# Mutations in a nanobody designed against a DUF5655 domain-containing protein

The surface covered by the binder consisted mainly of β-strands and neighboring loops, where charged side chains lay among hydrophobic and aromatic ones. It belonged to a DUF5655 domain-containing protein from Hyphomicrobiales, of which the sequence used may be a single domain. All structures and outcomes described here were computational predictions, not laboratory measurements.

Target: MLKPWKDIAAFYRDLVSGGTQLQGMMHLVEQIDVSRYATGIFGETSMHDLCVMQTAGAFPLGPYLRISPRFDGTVEFRYVDTHVTTRQWHRVVKDEDVFARLVGFFDQLHWFASEHSKS

Starting nanobody (VHH): QVQLVESGGGSAQPGGSLRLSCAVSGSTFRIIEAGWFRQAPGKQRELVARINIQYGLTNYADSVKGRFTISRDNGWNTVYLQSNSLKPEDSAVYYCNVDAVNKETFRAYDYWGQGTQVTVSS

Folding the sequences together gives this model.
Amino acid sequence: MLKPWKDIAAFYRDLVSGGTQLQGMMHLVEQIDVSRYATGIFGETSMHDLCVMQTAGAFPLGPYLRISPRFDGTVEFRYVDTHVTTRQWHRVVKDEDVFARLVGFFDQLHWFASEHSKS
Amino acid sequence: QVQLVESGGGSAQPGGSLRLSCAVSGSTFRIIEAGWFRQAPGKQRELVARINIQYGLTNYADSVKGRFTISRDNGWNTVYLQSNSLKPEDSAVYYCNVDAVNKETFRAYDYWGQGTQVTVSS
Repeated sequence: MLKPWKDIAAFYRDLVSGGTQLQGMMHLVEQIDVSRYATGIFGETSMHDLCVMQTAGAFPLGPYLRISPRFDGTVEFRYVDTHVTTRQWHRVVKDEDVFARLVGFFDQLHWFASEHSKS
Repeated sequence: QVQLVESGGGSAQPGGSLRLSCAVSGSTFRIIEAGWFRQAPGKQRELVARINIQYGLTNYADSVKGRFTISRDNGWNTVYLQSNSLKPEDSAVYYCNVDAVNKETFRAYDYWGQGTQVTVSS
């Protein structure tokens, strides 16, 4: 079942309101929701992680990006693809702008690459 | 489908140890992530420890770092939480959580166990 990005934001907002330190994830989802990318990607949550994918059925086998907040304030990005395990990678990121890093990974993965327009 | 059964809870003295186990069973599945959460009365359920399968990366809440160790067997049949130097504030219901995939379906599964009580006396 697909969740709108607003519902995923509410999930993190509820955890933050209860005292869990997930403000970064809440803000990330809010940024996704208002971005031009929102209609081209799908989200799932697992534990405190956000899983972002181009294909609605990609979670949990892959391919998708898994975004994991860590207790030290860093964020781990994992490219998960259980069908082709040699393509998988991870990055631990200390940058304040997690959304910009996500968009950079979109570029590296060619997720929003231009379609050829020909007549 | 994947099923989780926690065990190893019970009572301990301050400074004592308990080893929590989470038996994972089901048909064909692949685990991506495993973790332990805990919930004390009147508090929100909190993540205590987690481990990812691909890179073996562990992550611990500050309140348990150095005292608790998450691990798993080679087949991911059991996930463990070795809980040493227990304190009264560690008293809670502990829940195993796994993010697992049935290789025959497209469904995402975030599975929870029923919980096991840990009580550390003062």

Residues were numbered sequentially along each chain, not by an antibody scheme. All mutations were in the binder, and each mutant was compared with the working design, the best found up to that point.

## I32T, G35Q and N97K

In CDR1, I32 grazed target P60, Y64, R66, R78, V80 and T82, and G35 grazed target M47, against which N97 of CDR3 packed. Predicted binding was reduced, and the mutant was discarded. It could not be placed reliably on the target. The longer glutamine and lysine may have crowded M47, although no mutation was tested separately.

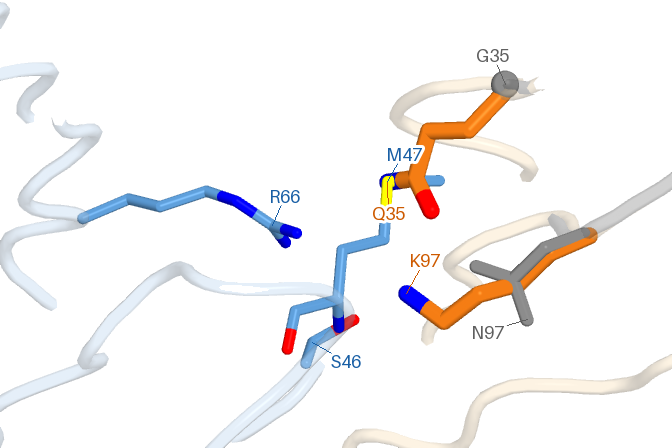
N97K and G35Q overlaid on the earlier pose near target S46, M47 and R66, with old side chains gray, new ones orange and target residues blue. In every panel, a dashed line is a polar contact in that particular model; the text goes by what most predictions agree on, which may be fewer bonds.

## V98T

V98, in CDR3, made only marginal contact with target M47. Predicted binding was improved, and this mutant became the working design. Threonine, similar in shape but carrying a hydroxyl, kept the same faint contact, so the contacts did not explain the gain.

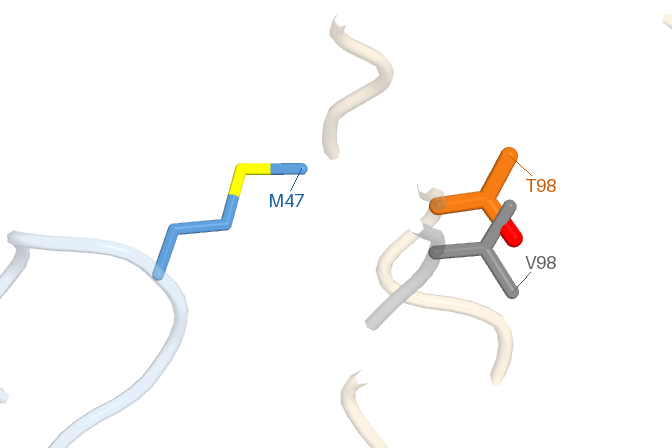
V98T beside target M47.

## R30G, R50N and F106L

R30 (CDR1) had no persistent target contact, and F106 (CDR3) brushed target P60. R50 (CDR2) formed a salt bridge with target D49 but lay near the like charges of target R66 and R78. Predicted affinity increased, and all three mutations were carried forward.

Neither G30 nor N50 engaged the target consistently, L106 packed against target L61, and binder R107 lost its salt bridge to target E44. Relief of repulsion between arginines may have outweighed the lost bridges, but the new leucine packing could also have contributed.

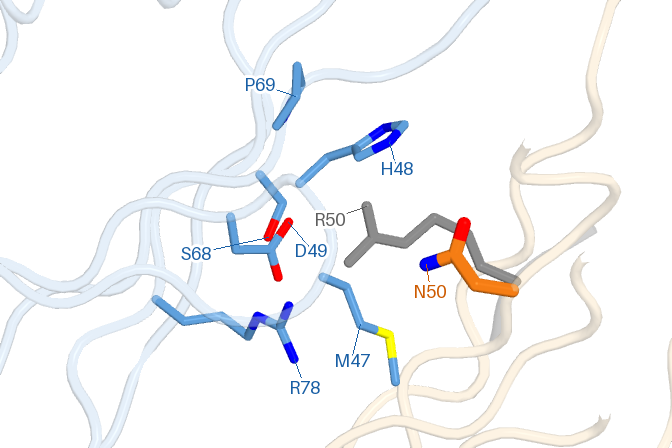
R50N with target M47, H48, D49, R78 and nearby residues.

## I32T and L106Y

Binder I32 lightly touched target P60, Y64, R66 and R78, while L106 rested against target L61. The mutant was predicted to bind worse and was dropped.

T32 hydrogen-bonded to target R66 and, through backbone, to R78, and Y106 still packed on L61. Elsewhere, binder N52 gained a hydrogen bond to R78, while binder D99 lost its bond to target S46. That loss, or the removal of hydrophobic bulk at position 32, may have offset the new bonds.

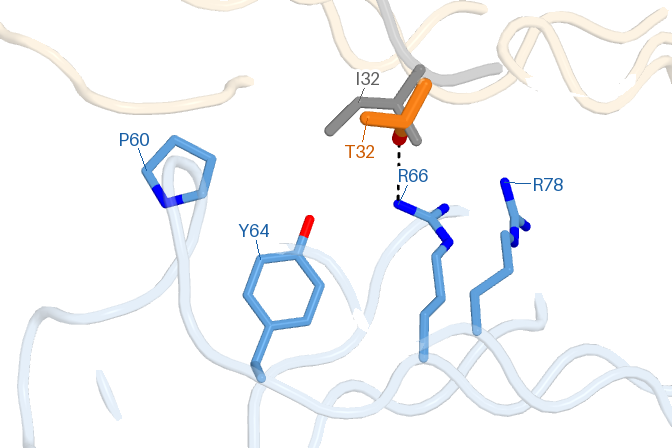
I32T among target P60, Y64, R66 and R78.

## A34R and D99Y

A34 (CDR1) skimmed target M47. D99 (CDR3) hydrogen-bonded to target S46 and formed a salt bridge with target R66. The predicted effect was strongly negative, and the pair was rejected. No dependable binding mode emerged. Tyrosine removed the charge that complemented R66, and arginine may not have fitted the space of an alanine.

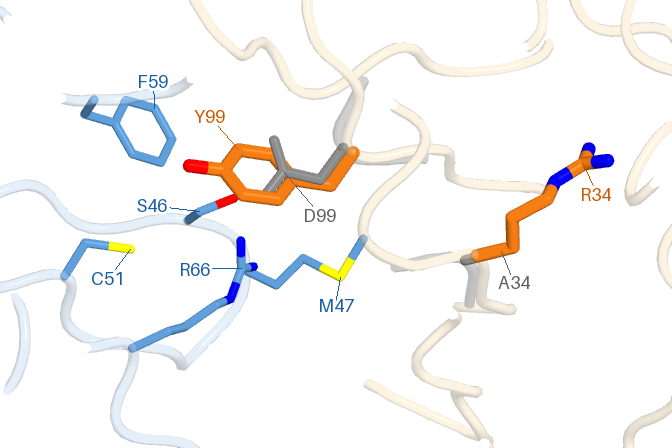
D99Y and A34R overlaid on the earlier pose near target S46, M47 and R66.

## N52D

N52, in CDR2, hydrogen-bonded to target E76 and packed against target R78. This single mutation was predicted to be very harmful, so asparagine stayed. The complex no longer had a well-defined arrangement. Aspartate has nearly the same shape but lacks the amide's hydrogen-bond donor, and it probably repelled E76.

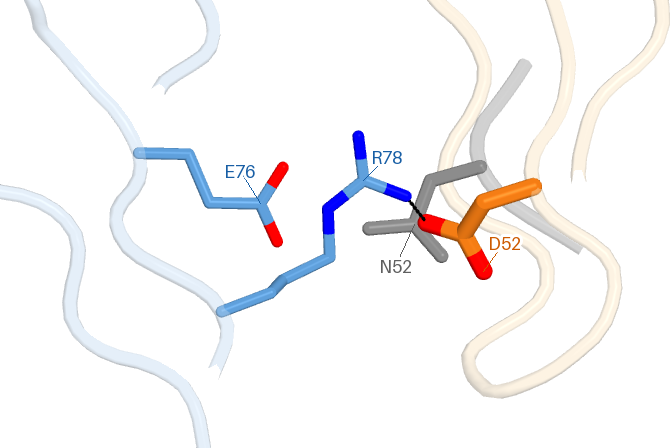
N52D beside target E76 and R78.

## I31V, Q54E and L57G

I31 (CDR1) had no lasting target contact. In CDR2, Q54 just reached target Q88, and L57 lay against target E76. Predicted affinity decreased sharply, and none of the mutations was kept. The mutant's position on the target was uncertain. Glycine may have removed packing and loosened CDR2, but its effect could not be separated from the others.

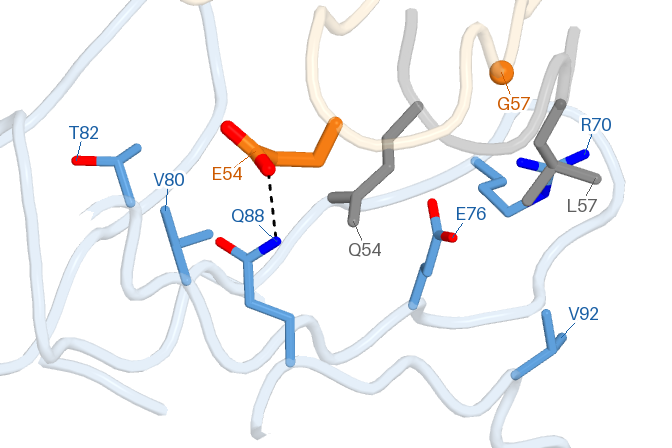
L57G and Q54E with target R70, E76, Q88 and nearby residues.

## N52Y, Y55T and D99K

Binder N52 contacted target E76 and R78, Y55 (CDR2) packed against target R78 and H90, and D99 bonded to target S46 and R66. The combination was predicted to bind far worse and was set aside. No convincing complex was obtained. Plausible causes were a bulky ring replacing the amide at 52, loss of aromatic packing at 55, and a positive charge facing R66.

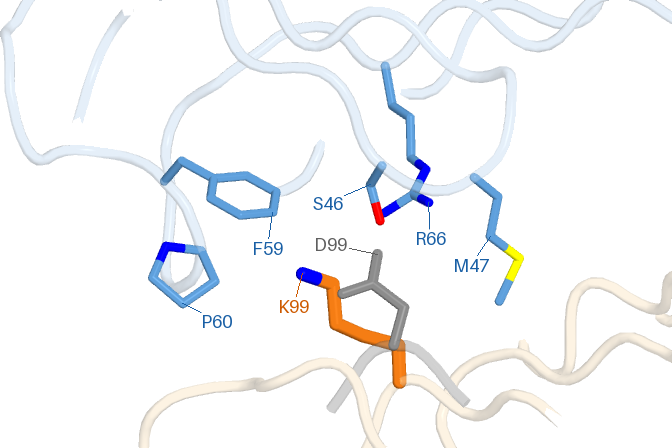
D99K overlaid on the earlier pose near target S46, M47 and R66.

## G35W

Binder G35 lay at the edge of contact with target M47. Predicted binding was greatly reduced, and glycine was retained. The mutant did not dock in any trustworthy way. Binder E33, F37 and N97 had surrounded M47 from the start, so there was probably no room for an indole ring.

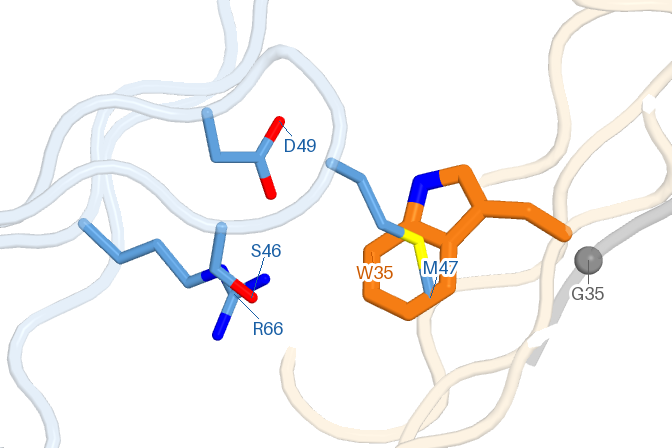
G35W overlaid on the earlier pose near target S46, M47, D49 and R66.

## I32D

Binder I32 sat loosely against target P60, Y64, R66 and R78. Its replacement had a large negative predicted effect and was not adopted.

D32 nevertheless formed a salt bridge with target R66, a hydrogen bond to Y64 and a backbone hydrogen bond to R78. As with threonine, added polar contacts did not bring a better prediction. Isoleucine may have supported the shape of CDR1, or burying a polar group may have cost more than the bonds returned.

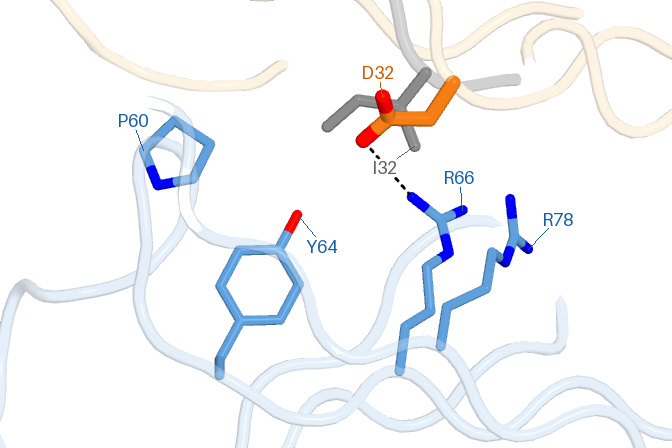
I32D among target P60, Y64, R66 and R78.

## D99Q and A108V

Binder D99 linked target S46 and R66, and A108 (CDR3) packed against target F59 and P60. The pair was predicted to be highly harmful, and the working design stood. The binding geometry was left unresolved. Neutral glutamine could not replace the salt bridge, and valine may have been too bulky against the target loop.

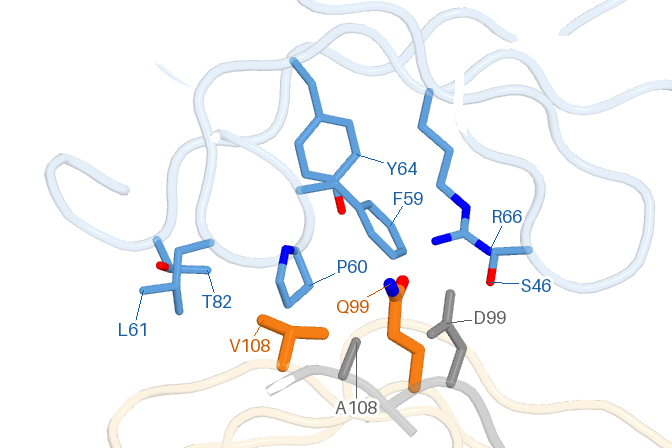
D99Q and A108V with target S46, F59, P60, R66 and nearby residues.

## F29N, E33D and Y55I

In CDR1, F29 packed on target L61, while E33 packed on target M47 and formed a salt bridge with R78 despite lying near D49. Binder Y55 covered target R78 and H90. Predicted affinity fell steeply, and the mutant was abandoned. It had no reliable placement. The shorter aspartate may have failed to reach R78, although the loss of either aromatic ring could also have mattered.

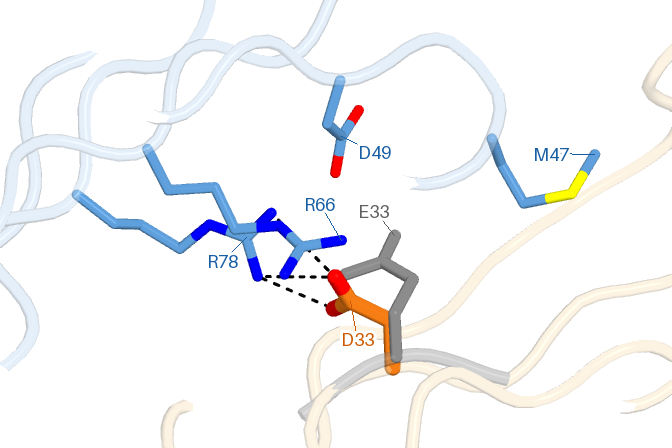
E33D with target M47, D49, R66 and R78.

## F29W, Y55L and D99N

Binder F29 rested on target L61, Y55 on target R78 and H90, and D99 bonded to target S46 and R66. This mutant was predicted to bind much worse and was not retained.

W29 made no consistent contact, L55 kept the tyrosine's packing partners, and binder D110 gained a hydrogen bond to the backbone of target M47. N99 packed on S46 and hydrogen-bonded to both S46 and R66, but the salt bridge was gone. This suggested that charge mattered at position 99, though the other mutations may have contributed.

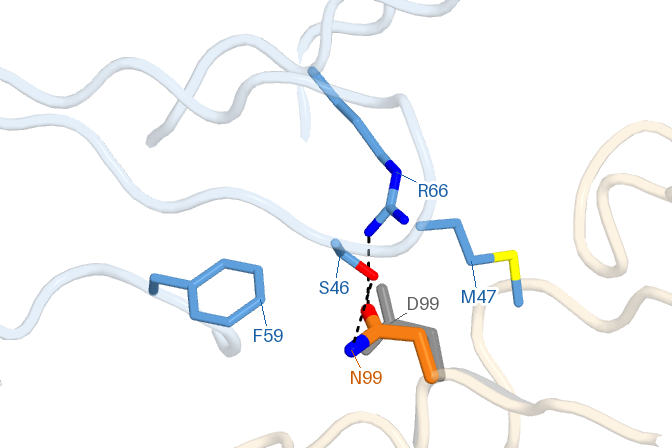
D99N with target S46, M47, F59 and R66.

## N52I

The amide of binder N52 hydrogen-bonded to target E76, and the residue lay against R78. Predicted binding was severely reduced, so the mutation was rejected. A credible complex was not found. Isoleucine's side chain cannot hydrogen-bond, and together with the aspartate and tyrosine mutants this pointed to a need for a small, neutral, polar residue.

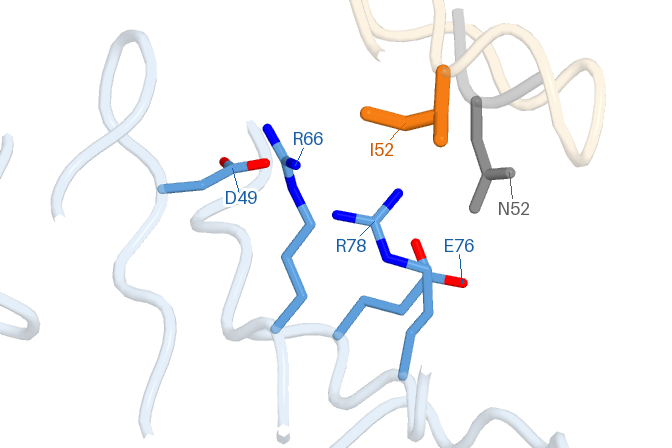
N52I with target D49, R66, E76 and R78.

## T58I and D99S

T58 (CDR2) made a backbone hydrogen bond with target R70, and binder D99 engaged target S46 and R66. The predicted effect was markedly negative, and neither mutation was kept. The mutant's orientation remained undetermined. A backbone bond can survive a side-chain change, so the likelier cause was the short, uncharged serine failing to pair with R66.

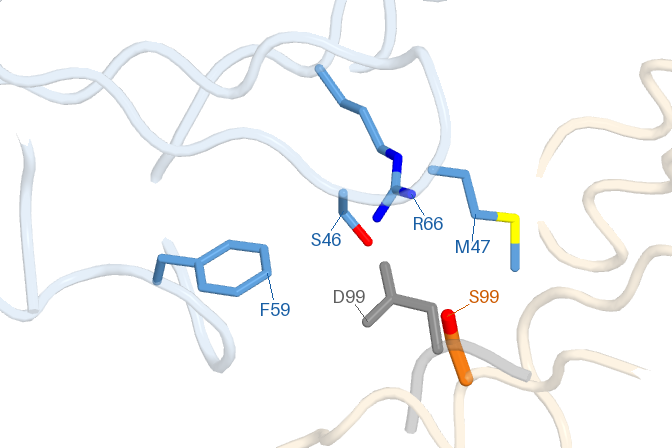
D99S overlaid on the earlier pose near target S46, M47, F59 and R66.

## N52D and T98D

Binder N52 contacted target E76 and R78, whereas T98 only grazed target M47. Predicted affinity decreased greatly, and the mutant was discarded without yielding a dependable structure of the complex. N52D alone had behaved similarly, so little could be learned about T98D.

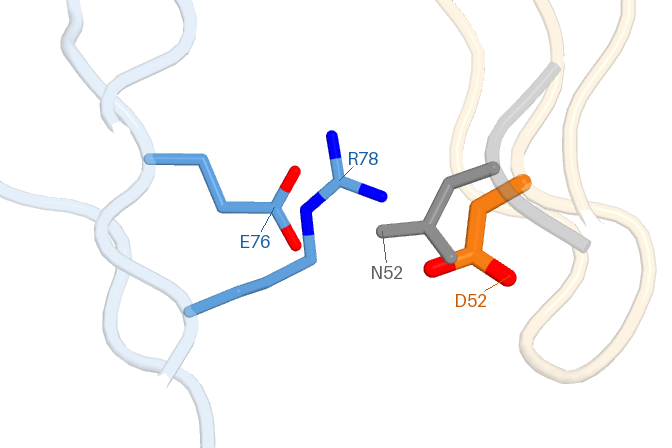
N52D overlaid on the earlier pose beside target E76 and R78.

## F29P and Y109T

Binder F29 packed against target L61, and Y109 (CDR3) had no sustained target contact. The pair was predicted to be helpful and entered the working design.

P29 kept only a faint contact with L61, T109 remained unengaged, and binder N52 gained a hydrogen bond to target R78. The effect may have been indirect, perhaps through the conformation of the loops, and could not be assigned to either mutation.

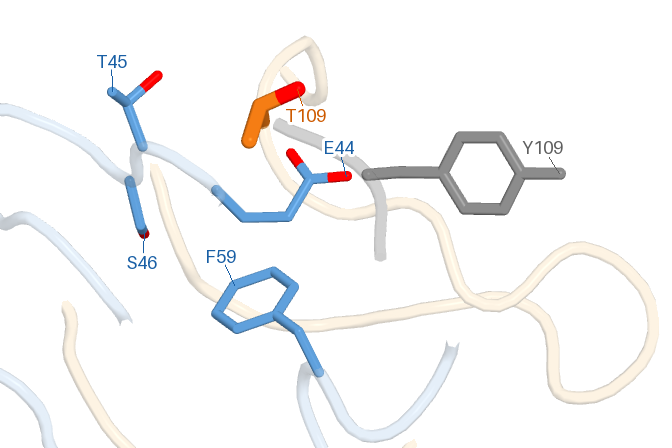
Y109T near target E44, T45, S46 and F59, with the old binder overlaid on the new pose.

## I32L, N52H and T58L

Binder I32 now packed on target V80, N52 hydrogen-bonded to both E76 and R78 of the target, and T58 kept its backbone bond with target R70. Predicted binding was reduced substantially, and the mutations were left out. No well-supported arrangement was found. The larger histidine may have disrupted the amide's bonds, but either leucine could have shared responsibility.

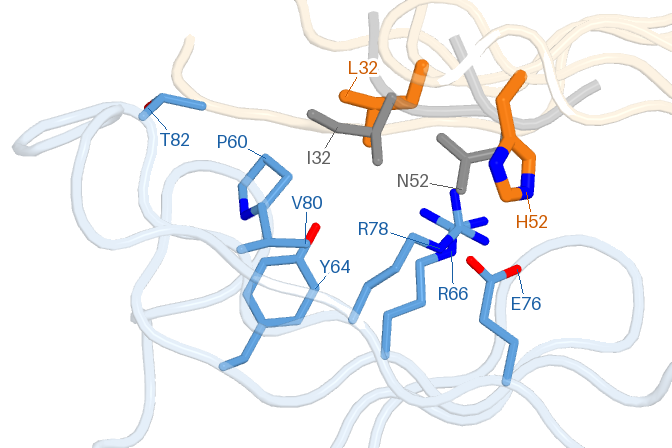
N52H and I32L with target R66, E76, R78, V80 and nearby residues.

## Final design

The best design carried F29P, R30G, R50N, V98T, F106L and Y109T. It was predicted to bind far better than the starting nanobody, with moderate confidence in the modelled interface.

Final sequence: QVQLVESGGGSAQPGGSLRLSCAVSGSTPGIIEAGWFRQAPGKQRELVANINIQYGLTNYADSVKGRFTISRDNGWNTVYLQSNSLKPEDSAVYYCNTDAVNKETLRATDYWGQGTQVTVSS

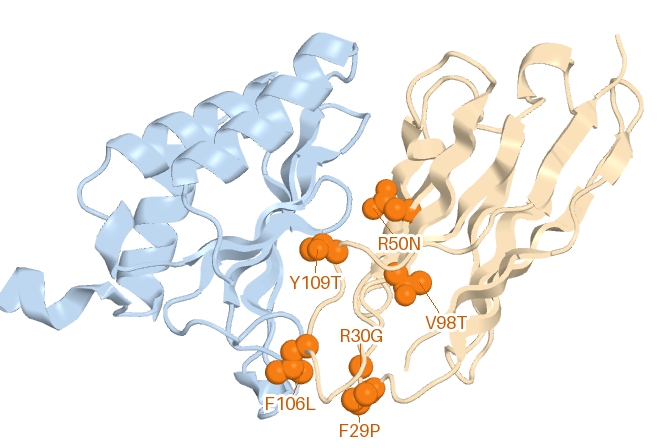
The final complex, with the target pale blue, the binder pale orange and side chains that differ from the start as orange spheres.

## What the predictions favored

The interface centered on target R66 and R78, and the predictions favored acidic partners for them: binder D99 for R66 and E33 for R78. Every mutant lacking either fared much worse, although all carried other mutations. Binder position 52 suited asparagine, whose amide could bond to both target E76 and R78; acidic and hydrophobic replacements were each strongly disfavored alone. Position 32 favored isoleucine, packed on target V80, over polar residues.

Around this center, binder Y55 packed on target R78 and H90, L57 on E76, and V101 and A108 on P60 and F59. Binder F37 and N97 lay against target M47, and binder L47, N59 and A61 against target F71. These contacts were retained but not tested individually.

The predictions argued against bulk at binder position 35, a negative charge facing target E76 and, less certainly, an arginine at binder position 50 near the target's own. They favored preserving the central contacts while adjusting their surroundings, and extra hydrogen bonds or salt bridges did not by themselves signal better predicted binding.